# Reading a minibinder's interface with a Pseudomonas histidine kinase

The target is a histidine kinase from Pseudomonas, possibly just one domain of it, and the binder is a 75-residue miniprotein.

Target sequence: MSRNNIQQLQGTEAWYSLLQDRAALLANPGAHHSVLITEARKLYSGNTIDRDELSDMLEQADGALSYAVEALLDGHESD

Starting design: MDRAEELILQALRNMGEFIAANFANASSHHHDDDDHHDHHHDDPEEDEEEMFMRRPFATFEYLADLLIRWEERRR

Modelled complex:
Amino acid sequence: MSRNNIQQLQGTEAWYSLLQDRAALLANPGAHHSVLITEARKLYSGNTIDRDELSDMLEQADGALSYAVEALLDGHESD
Amino acid sequence: MDRAEELILQALRNMGEFIAANFANASSHHHDDDDHHDHHHDDPEEDEEEMFMRRPFATFEYLADLLIRWEERRR
């Protein structure tokens, strides 16, 4: 059971959990973005995802970074 | 410099380094044996250029501009 199927599900599922971890993202957006990029490329190198999935995940990582920057600027500007 | 600004500058620096590494890699391997300068087709090499270079660079430019405009409003 736990071998290939769970490893693939855990890999991609773990990645999306990282993507959605707003606390970690806002605490250090650059570092968190780098982790998202590095992990997505590892999944691609390991054949867990294909090129189209990699492109989509990298786009989502960039979107998360943009969101974090906008949130930091907006929250700080108010105070 | 405050904490939010420091984090954003670090993110921009990290992203710039990522993009630069991708350009260096592309230059040494994809510079081309094929003689295909025609970009009318959906070419996998063009998809990698988009995903690793053009799209991240556009994001980098957007965020840099956003920080600059934010700094101007603080005056």

The binder lays two helices against a largely helical surface. On helix 1, Leu7, Ile8 and Met15 meet a nonpolar strip that includes target Leu65, Val69, Leu72 and Leu73. Helix 2 runs from Met51 and Phe52, beside target Leu58, to Trp70, beside target His76, with polar contacts along the way.

All structures and binding outcomes here come from prediction, and none has been measured. Each mutant is compared with the reference, the best design so far, which is initially the starting design. Residues belong to the binder unless marked as the target's.

## Y62F

What happens when Tyr62, on helix 2, loses its hydroxyl? The mutant is predicted to bind more weakly. Tyrosine hydrogen-bonds to target Glu70, whereas phenylalanine only grazes that residue and target Ser66. The ring alone seems a poor partner for a carboxylate.

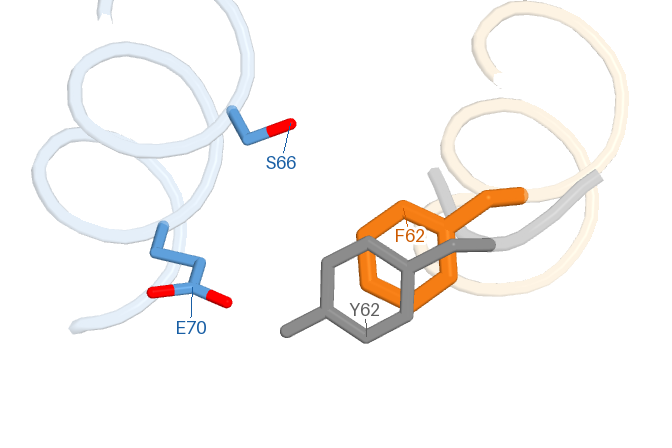
Y62F beside target Ser66 and Glu70, with the old side chain gray, the new one orange and target residues blue. Throughout, dashed lines are the polar contacts of just the one model drawn; the description keeps to bonds found in a majority of the models.

## R3W + R55Q

How does tryptophan near the start of helix 1 fare alongside glutamine on helix 2? The pair brings a predicted loss. Arg3 only brushed target Ala27, while Trp3 lies against target Leu72, Leu73 and His76, hydrogen-bonding to the histidine. Gln55 still touches target Glu59 but gives up arginine's salt bridge to it and the hydrogen bonds to target Ser55. Those losses may outweigh the new packing, though Ile8 also slips off target Val69 and Leu72.

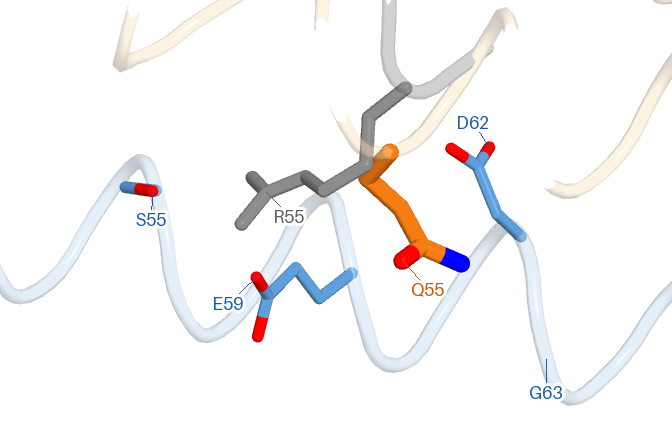
R55Q with target Ser55, Glu59, Asp62 and Gly63.

## Y62E

What if position 62 carries a negative charge? Predicted binding is sharply reduced, and the binder can no longer be placed reliably. Glutamate cannot donate tyrosine's hydrogen bond to target Glu70 and would probably repel that residue.

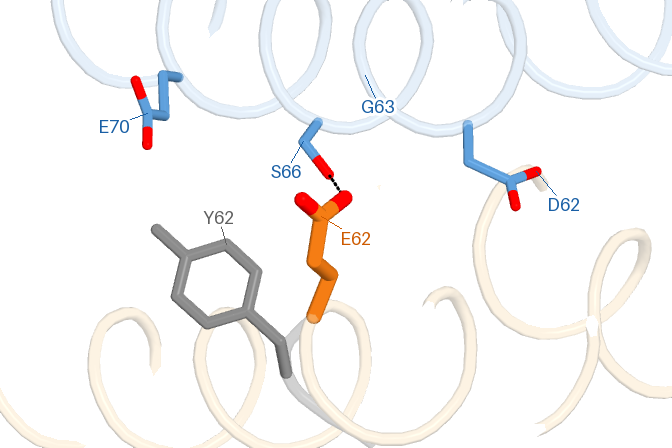
Y62E with target Asp62, Gly63, Ser66 and Glu70.

## R55K + L67I

What do two conservative swaps on helix 2 do? The mutant is predicted to bind far worse, with no dependable arrangement to inspect. Lysine keeps the charge facing target Glu59 but lacks arginine's reach and broad hydrogen-bonding group. Isoleucine adds branching near the backbone where Leu67 lightly touched target Leu73. Either could be responsible.

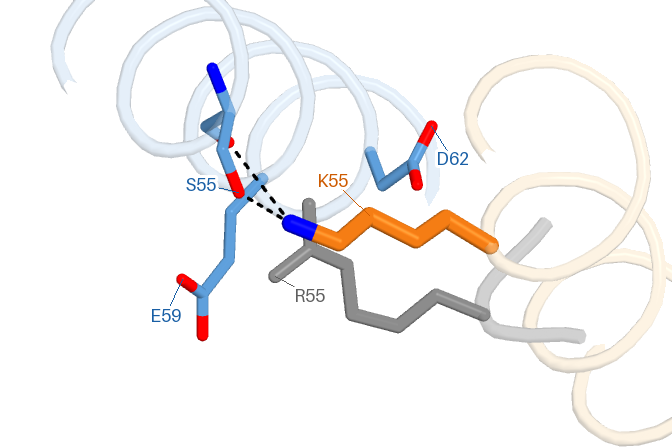
R55K with target Ser55, Glu59 and Asp62.

## A11L + M15N

How does helix 1 take a larger residue at 11 and a polar one at 15? The result is a large predicted loss and an uncertain complex. Ala11 sits just within reach of target Gly30 and Leu65, where leucine may not fit. Asparagine, meanwhile, is a short, polar substitute for the methionine resting on target Leu65.

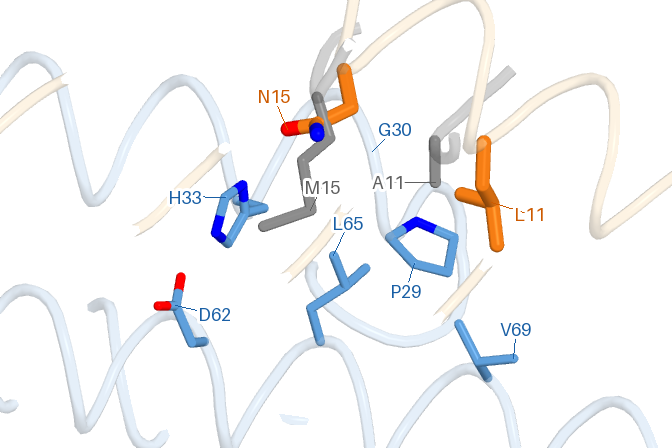
A11L + M15N with target Pro29, Gly30, His33, Asp62, Leu65 and Val69.

## Y62R

What about a positive charge at 62? This mutant is predicted to bind much more weakly and has no trustworthy placement. Arginine looks like a natural partner for target Glu70, so charge does not explain the result. Tyrosine's rigid ring may matter for positioning its hydrogen bond.

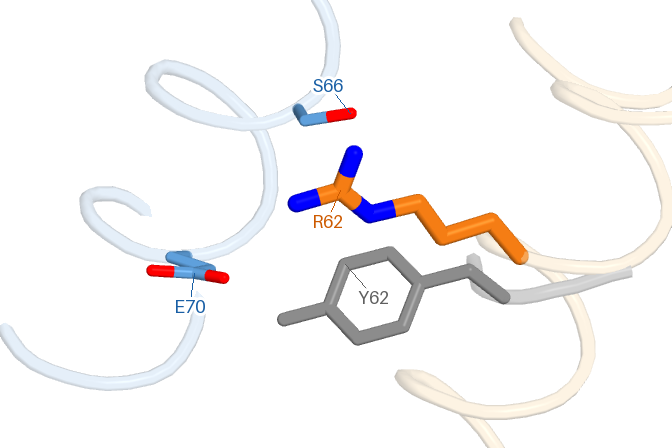
Y62R beside target Ser66 and Glu70.

## P44E + M51D

What comes of adding two acids early in helix 2? Predicted binding falls steeply, leaving the binder's position unresolved. Pro44 leaned on target Arg51, and Met51 nestled among target Arg51, Leu54, Ser55 and Leu58. Burying aspartate against leucines is a plausible cause, although this pair cannot separate the mutations.

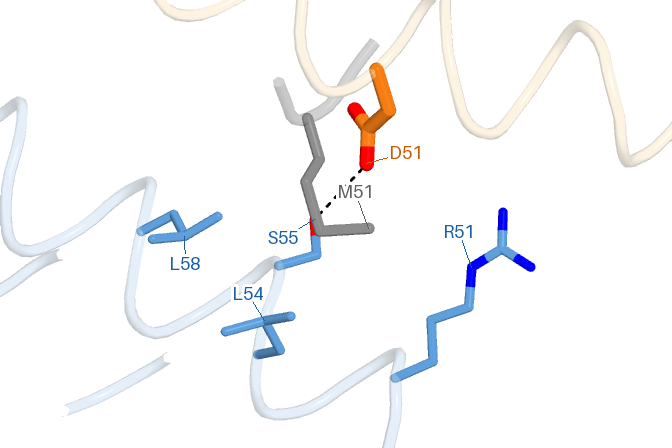
M51D with target Arg51, Leu54, Ser55 and Leu58.

## A11Q + P56D

How does the design respond to a new polar residue on each helix? The pair is expected to hurt badly, and no clear binding arrangement emerges. Glutamine, like leucine earlier, could crowd the space by target Gly30 and Leu65. Aspartate replaces a proline that skimmed target Asp62, potentially bringing like charges together.

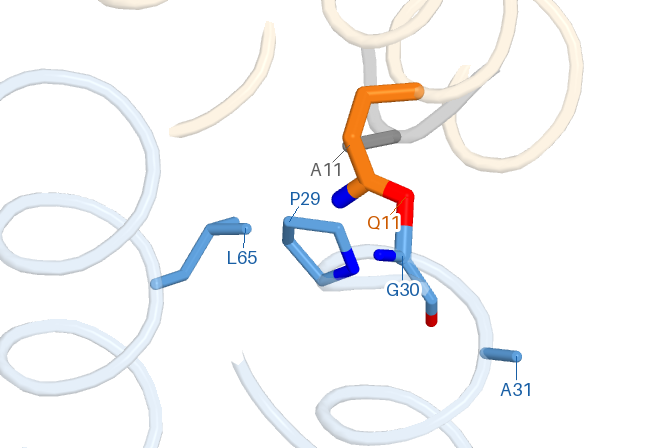
A11Q with target Pro29, Gly30, Ala31 and Leu65.

## N22S

What does shortening Asn22 on helix 1 do? Predicted binding is essentially unchanged, and the reference stays. Asparagine hydrogen-bonds to target Arg41, while serine finds no lasting partner. That bond apparently contributes little, perhaps because water can replace it.

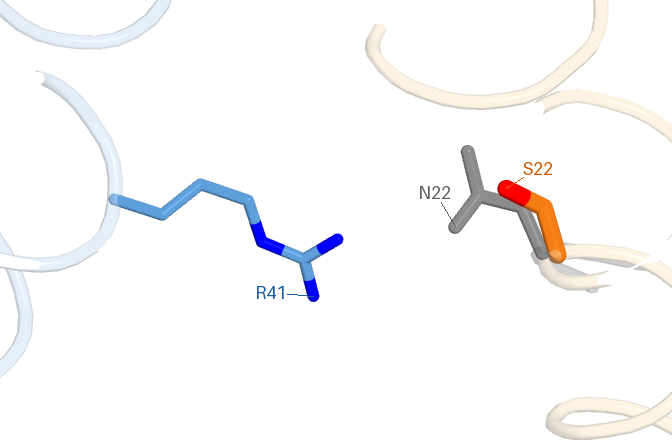
N22S beside target Arg41.

## F52V + W70Y

What happens when two aromatics on helix 2 become smaller? The mutant is predicted to bind far more weakly, without a credible docked structure. Phe52 covered target Arg41 and Leu58, and Trp70 spread across target Leu73, His76 and Glu77. Smaller side chains probably fill these sites less well, but their separate costs are unknown.

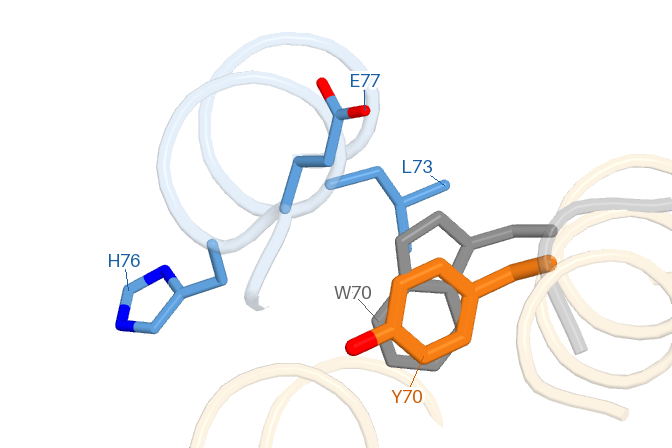
W70Y with target Leu73, His76 and Glu77.

## R55T

How does threonine do at 55, with nothing else changed? It brings a large predicted loss, and the binder's placement becomes unreliable. Short and neutral, threonine cannot reproduce arginine's salt bridge to target Glu59 and is unlikely to match its bonds to target Ser55. Here the loss can be assigned to position 55 alone.

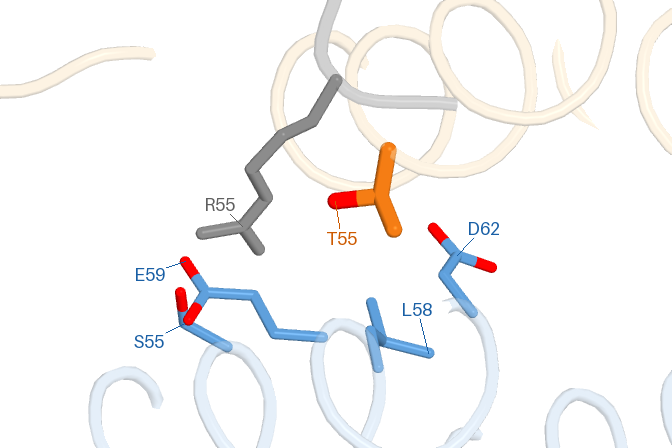
R55T with target Ser55, Leu58, Glu59 and Asp62.

## I8Y + F52D

What if helix 1 gains a ring while helix 2 trades one for an acid? Predicted binding is greatly reduced, and the interface is left undefined. Tyrosine may be too bulky for the site Ile8 occupies among target Val69, Leu72 and Leu73. Aspartate could attract target Arg41 but cannot replace phenylalanine's nonpolar cover over target Leu58.

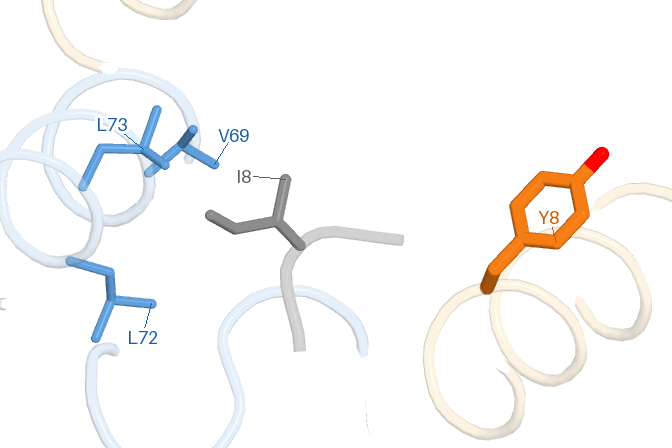
I8Y with target Val69, Leu72 and Leu73, the mutant overlaid on the earlier design's pose.

## P44E + Y62R

What do these two previously seen mutations do together? The mutant is predicted to bind worse than the reference, though the loss is smaller than with Y62R alone. Glu44 adds a salt bridge to target Arg51, and Arg62 forms one with target Glu70 in place of tyrosine's hydrogen bond. Elsewhere, Arg55 loses its bonds to target Ser55, and Met15 moves from target Leu65 to His33. Glu44 seems to offset part of the cost of Arg62, which also makes M51D the likelier culprit in P44E + M51D.

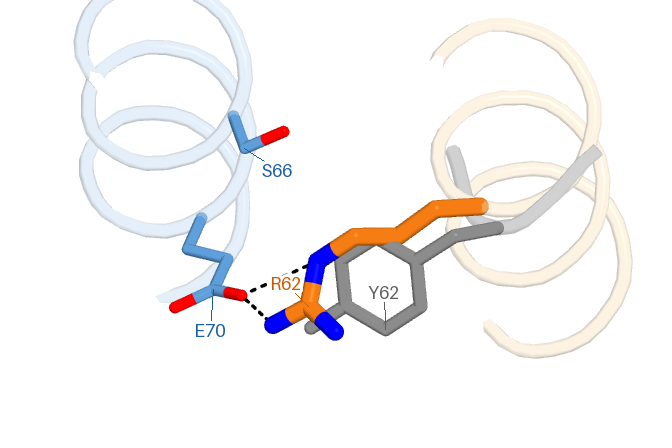
The Y62R mutation of this pair, beside target Ser66 and Glu70.

## R55E + Y62R

What follows from making 55 negative and 62 positive? The pair is predicted to bind much worse, with no convincing placement. Glu55 would face target Glu59 with a like charge where there was a salt bridge. But Y62R alone already causes a large predicted loss, so the reversal's own cost is unclear.

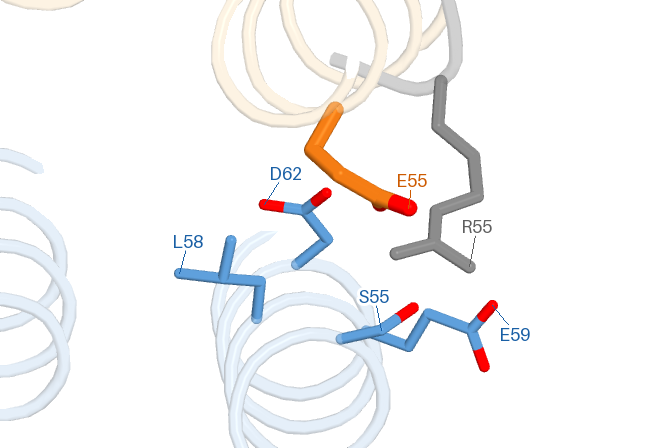
R55E with target Ser55, Leu58, Glu59 and Asp62.

## I8V

What does trimming one carbon from Ile8 do? The mutant is predicted to bind more tightly and becomes the reference. Valine keeps contact with target Val69 and Leu73 but releases target Leu72, which Ala4 now meets. Leu7 loses target Asn28, and Trp70 loses target Glu77. The smaller side chain may let helix 1 settle more comfortably, though the contacts alone do not explain the gain.

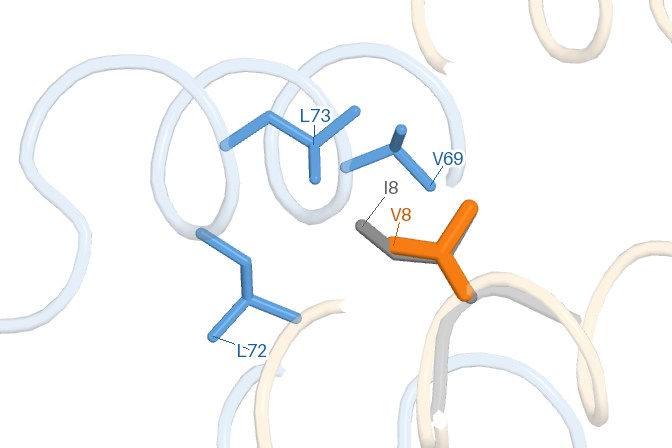
I8V with target Val69, Leu72 and Leu73.

## F18I + L66R

How do isoleucine on helix 1 and arginine on helix 2 fare on top of I8V? Predicted binding is improved, and both are carried into the new reference. Leu66 merely rested against target Glu70, whereas Arg66 forms a salt bridge with it and also lies along target Leu73. Ile18 trades phenylalanine's packing against target Ile37 for light contact with target His33, Ser34 and Ile37, while Met15 gains target His33. The salt bridge is an appealing explanation, but neither mutation is tested alone.

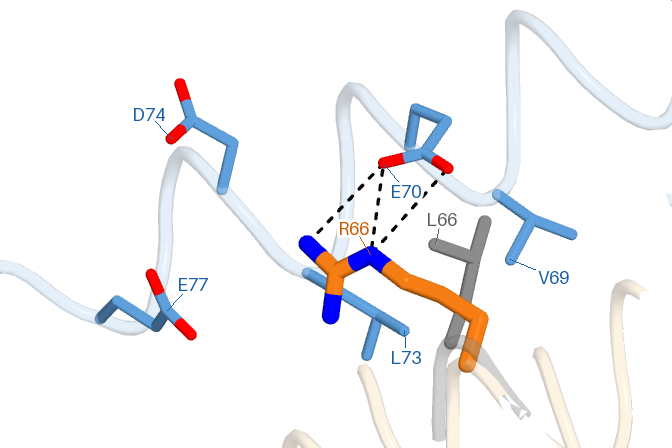
L66R with target Val69, Glu70, Leu73, Asp74 and Glu77.

## P56R

What happens when arginine replaces the proline within helix 2? The result is a large predicted loss. Pro56 only skimmed target Asp62, while Arg56 makes a salt bridge to it and reaches target Leu58. Glu49 also gains a salt bridge, to target Arg41, but Met51 loses target Arg51 and Ser55. These contacts do not readily explain so large a drop. Proline may set a local backbone shape that the interface needs, which would also fit A11Q + P56D.

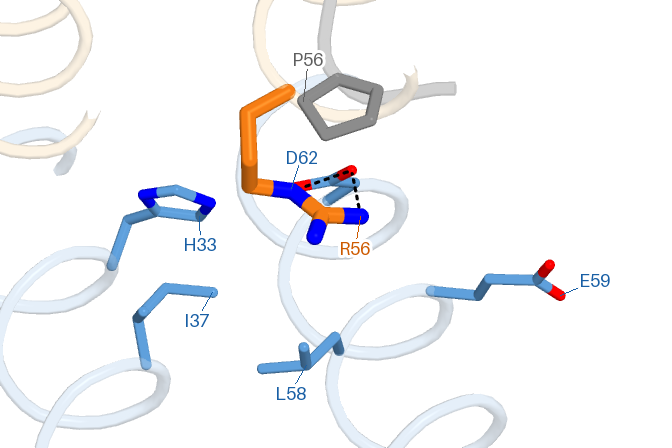
P56R with target His33, Ile37, Leu58, Glu59 and Asp62.

## D42R

What does a charge reversal in the loop between the helices do? Predicted binding stays about the same, so the reference is kept. Asp42 has no steady contact with the target, and Arg42 only brushes target Asp52, probably too loosely to matter.

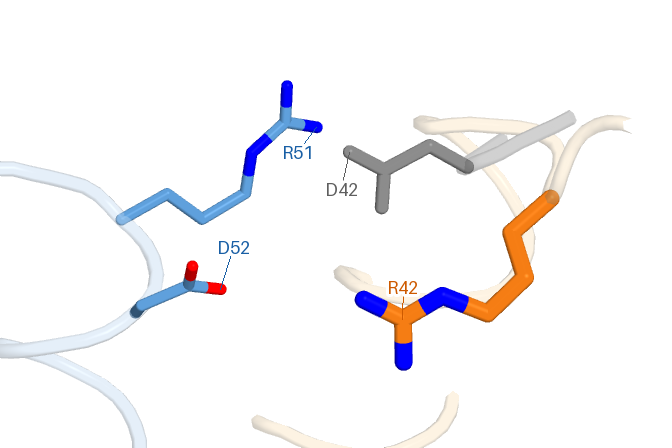
D42R near target Arg51 and Asp52.

## The resulting design

The best design overall carries I8V + F18I + L66R. It is predicted to bind far better than the starting design, and its interface is modelled with confidence.

Final sequence: MDRAEELVLQALRNMGEIIAANFANASSHHHDDDDHHDHHHDDPEEDEEEMFMRRPFATFEYLADRLIRWEERRR

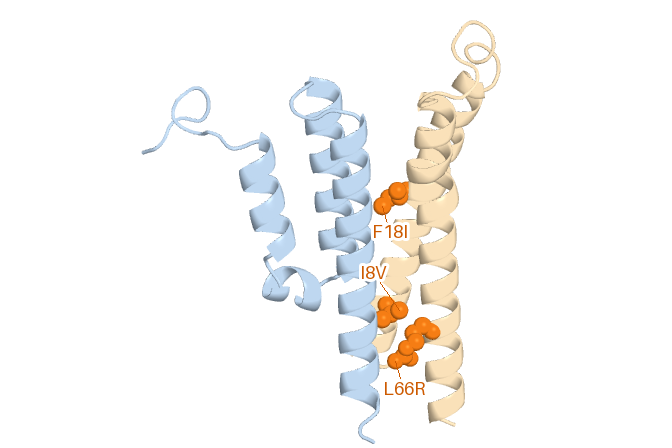
The final complex, with the target pale blue, the binder pale orange and the side chains that differ from the start as orange spheres.

## What this target wants

The predictions favor nonpolar contact along both helices. On helix 1, Ala4, Leu7 and a compact Val8 cover target Val69, Leu72 and Leu73 between them. On helix 2, Met51 and Phe52 cover target Leu54 and Leu58, Leu63 meets target Leu65 and Val69, and Trp70 lies over target Leu73 and His76. Acids at 51 or 52, smaller residues at 52 and 70, and bulk at 8 or 11 all look unfavorable, though that evidence comes from paired mutations.

The target's acidic residues appear to need particular partners. The predictions favor arginine at 55 for target Glu59 and tyrosine at 62 for target Glu70, and every mutant replacing either is predicted to bind worse. Arg66, favored together with Ile18, reaches target Glu70 while leaving that tyrosine in place.

Proline is preferred at 56, while positions 22 and 42 tolerate the changes tried. A new salt bridge is not enough to justify a mutation: the predictions favor charge pairs that leave the surrounding fit intact.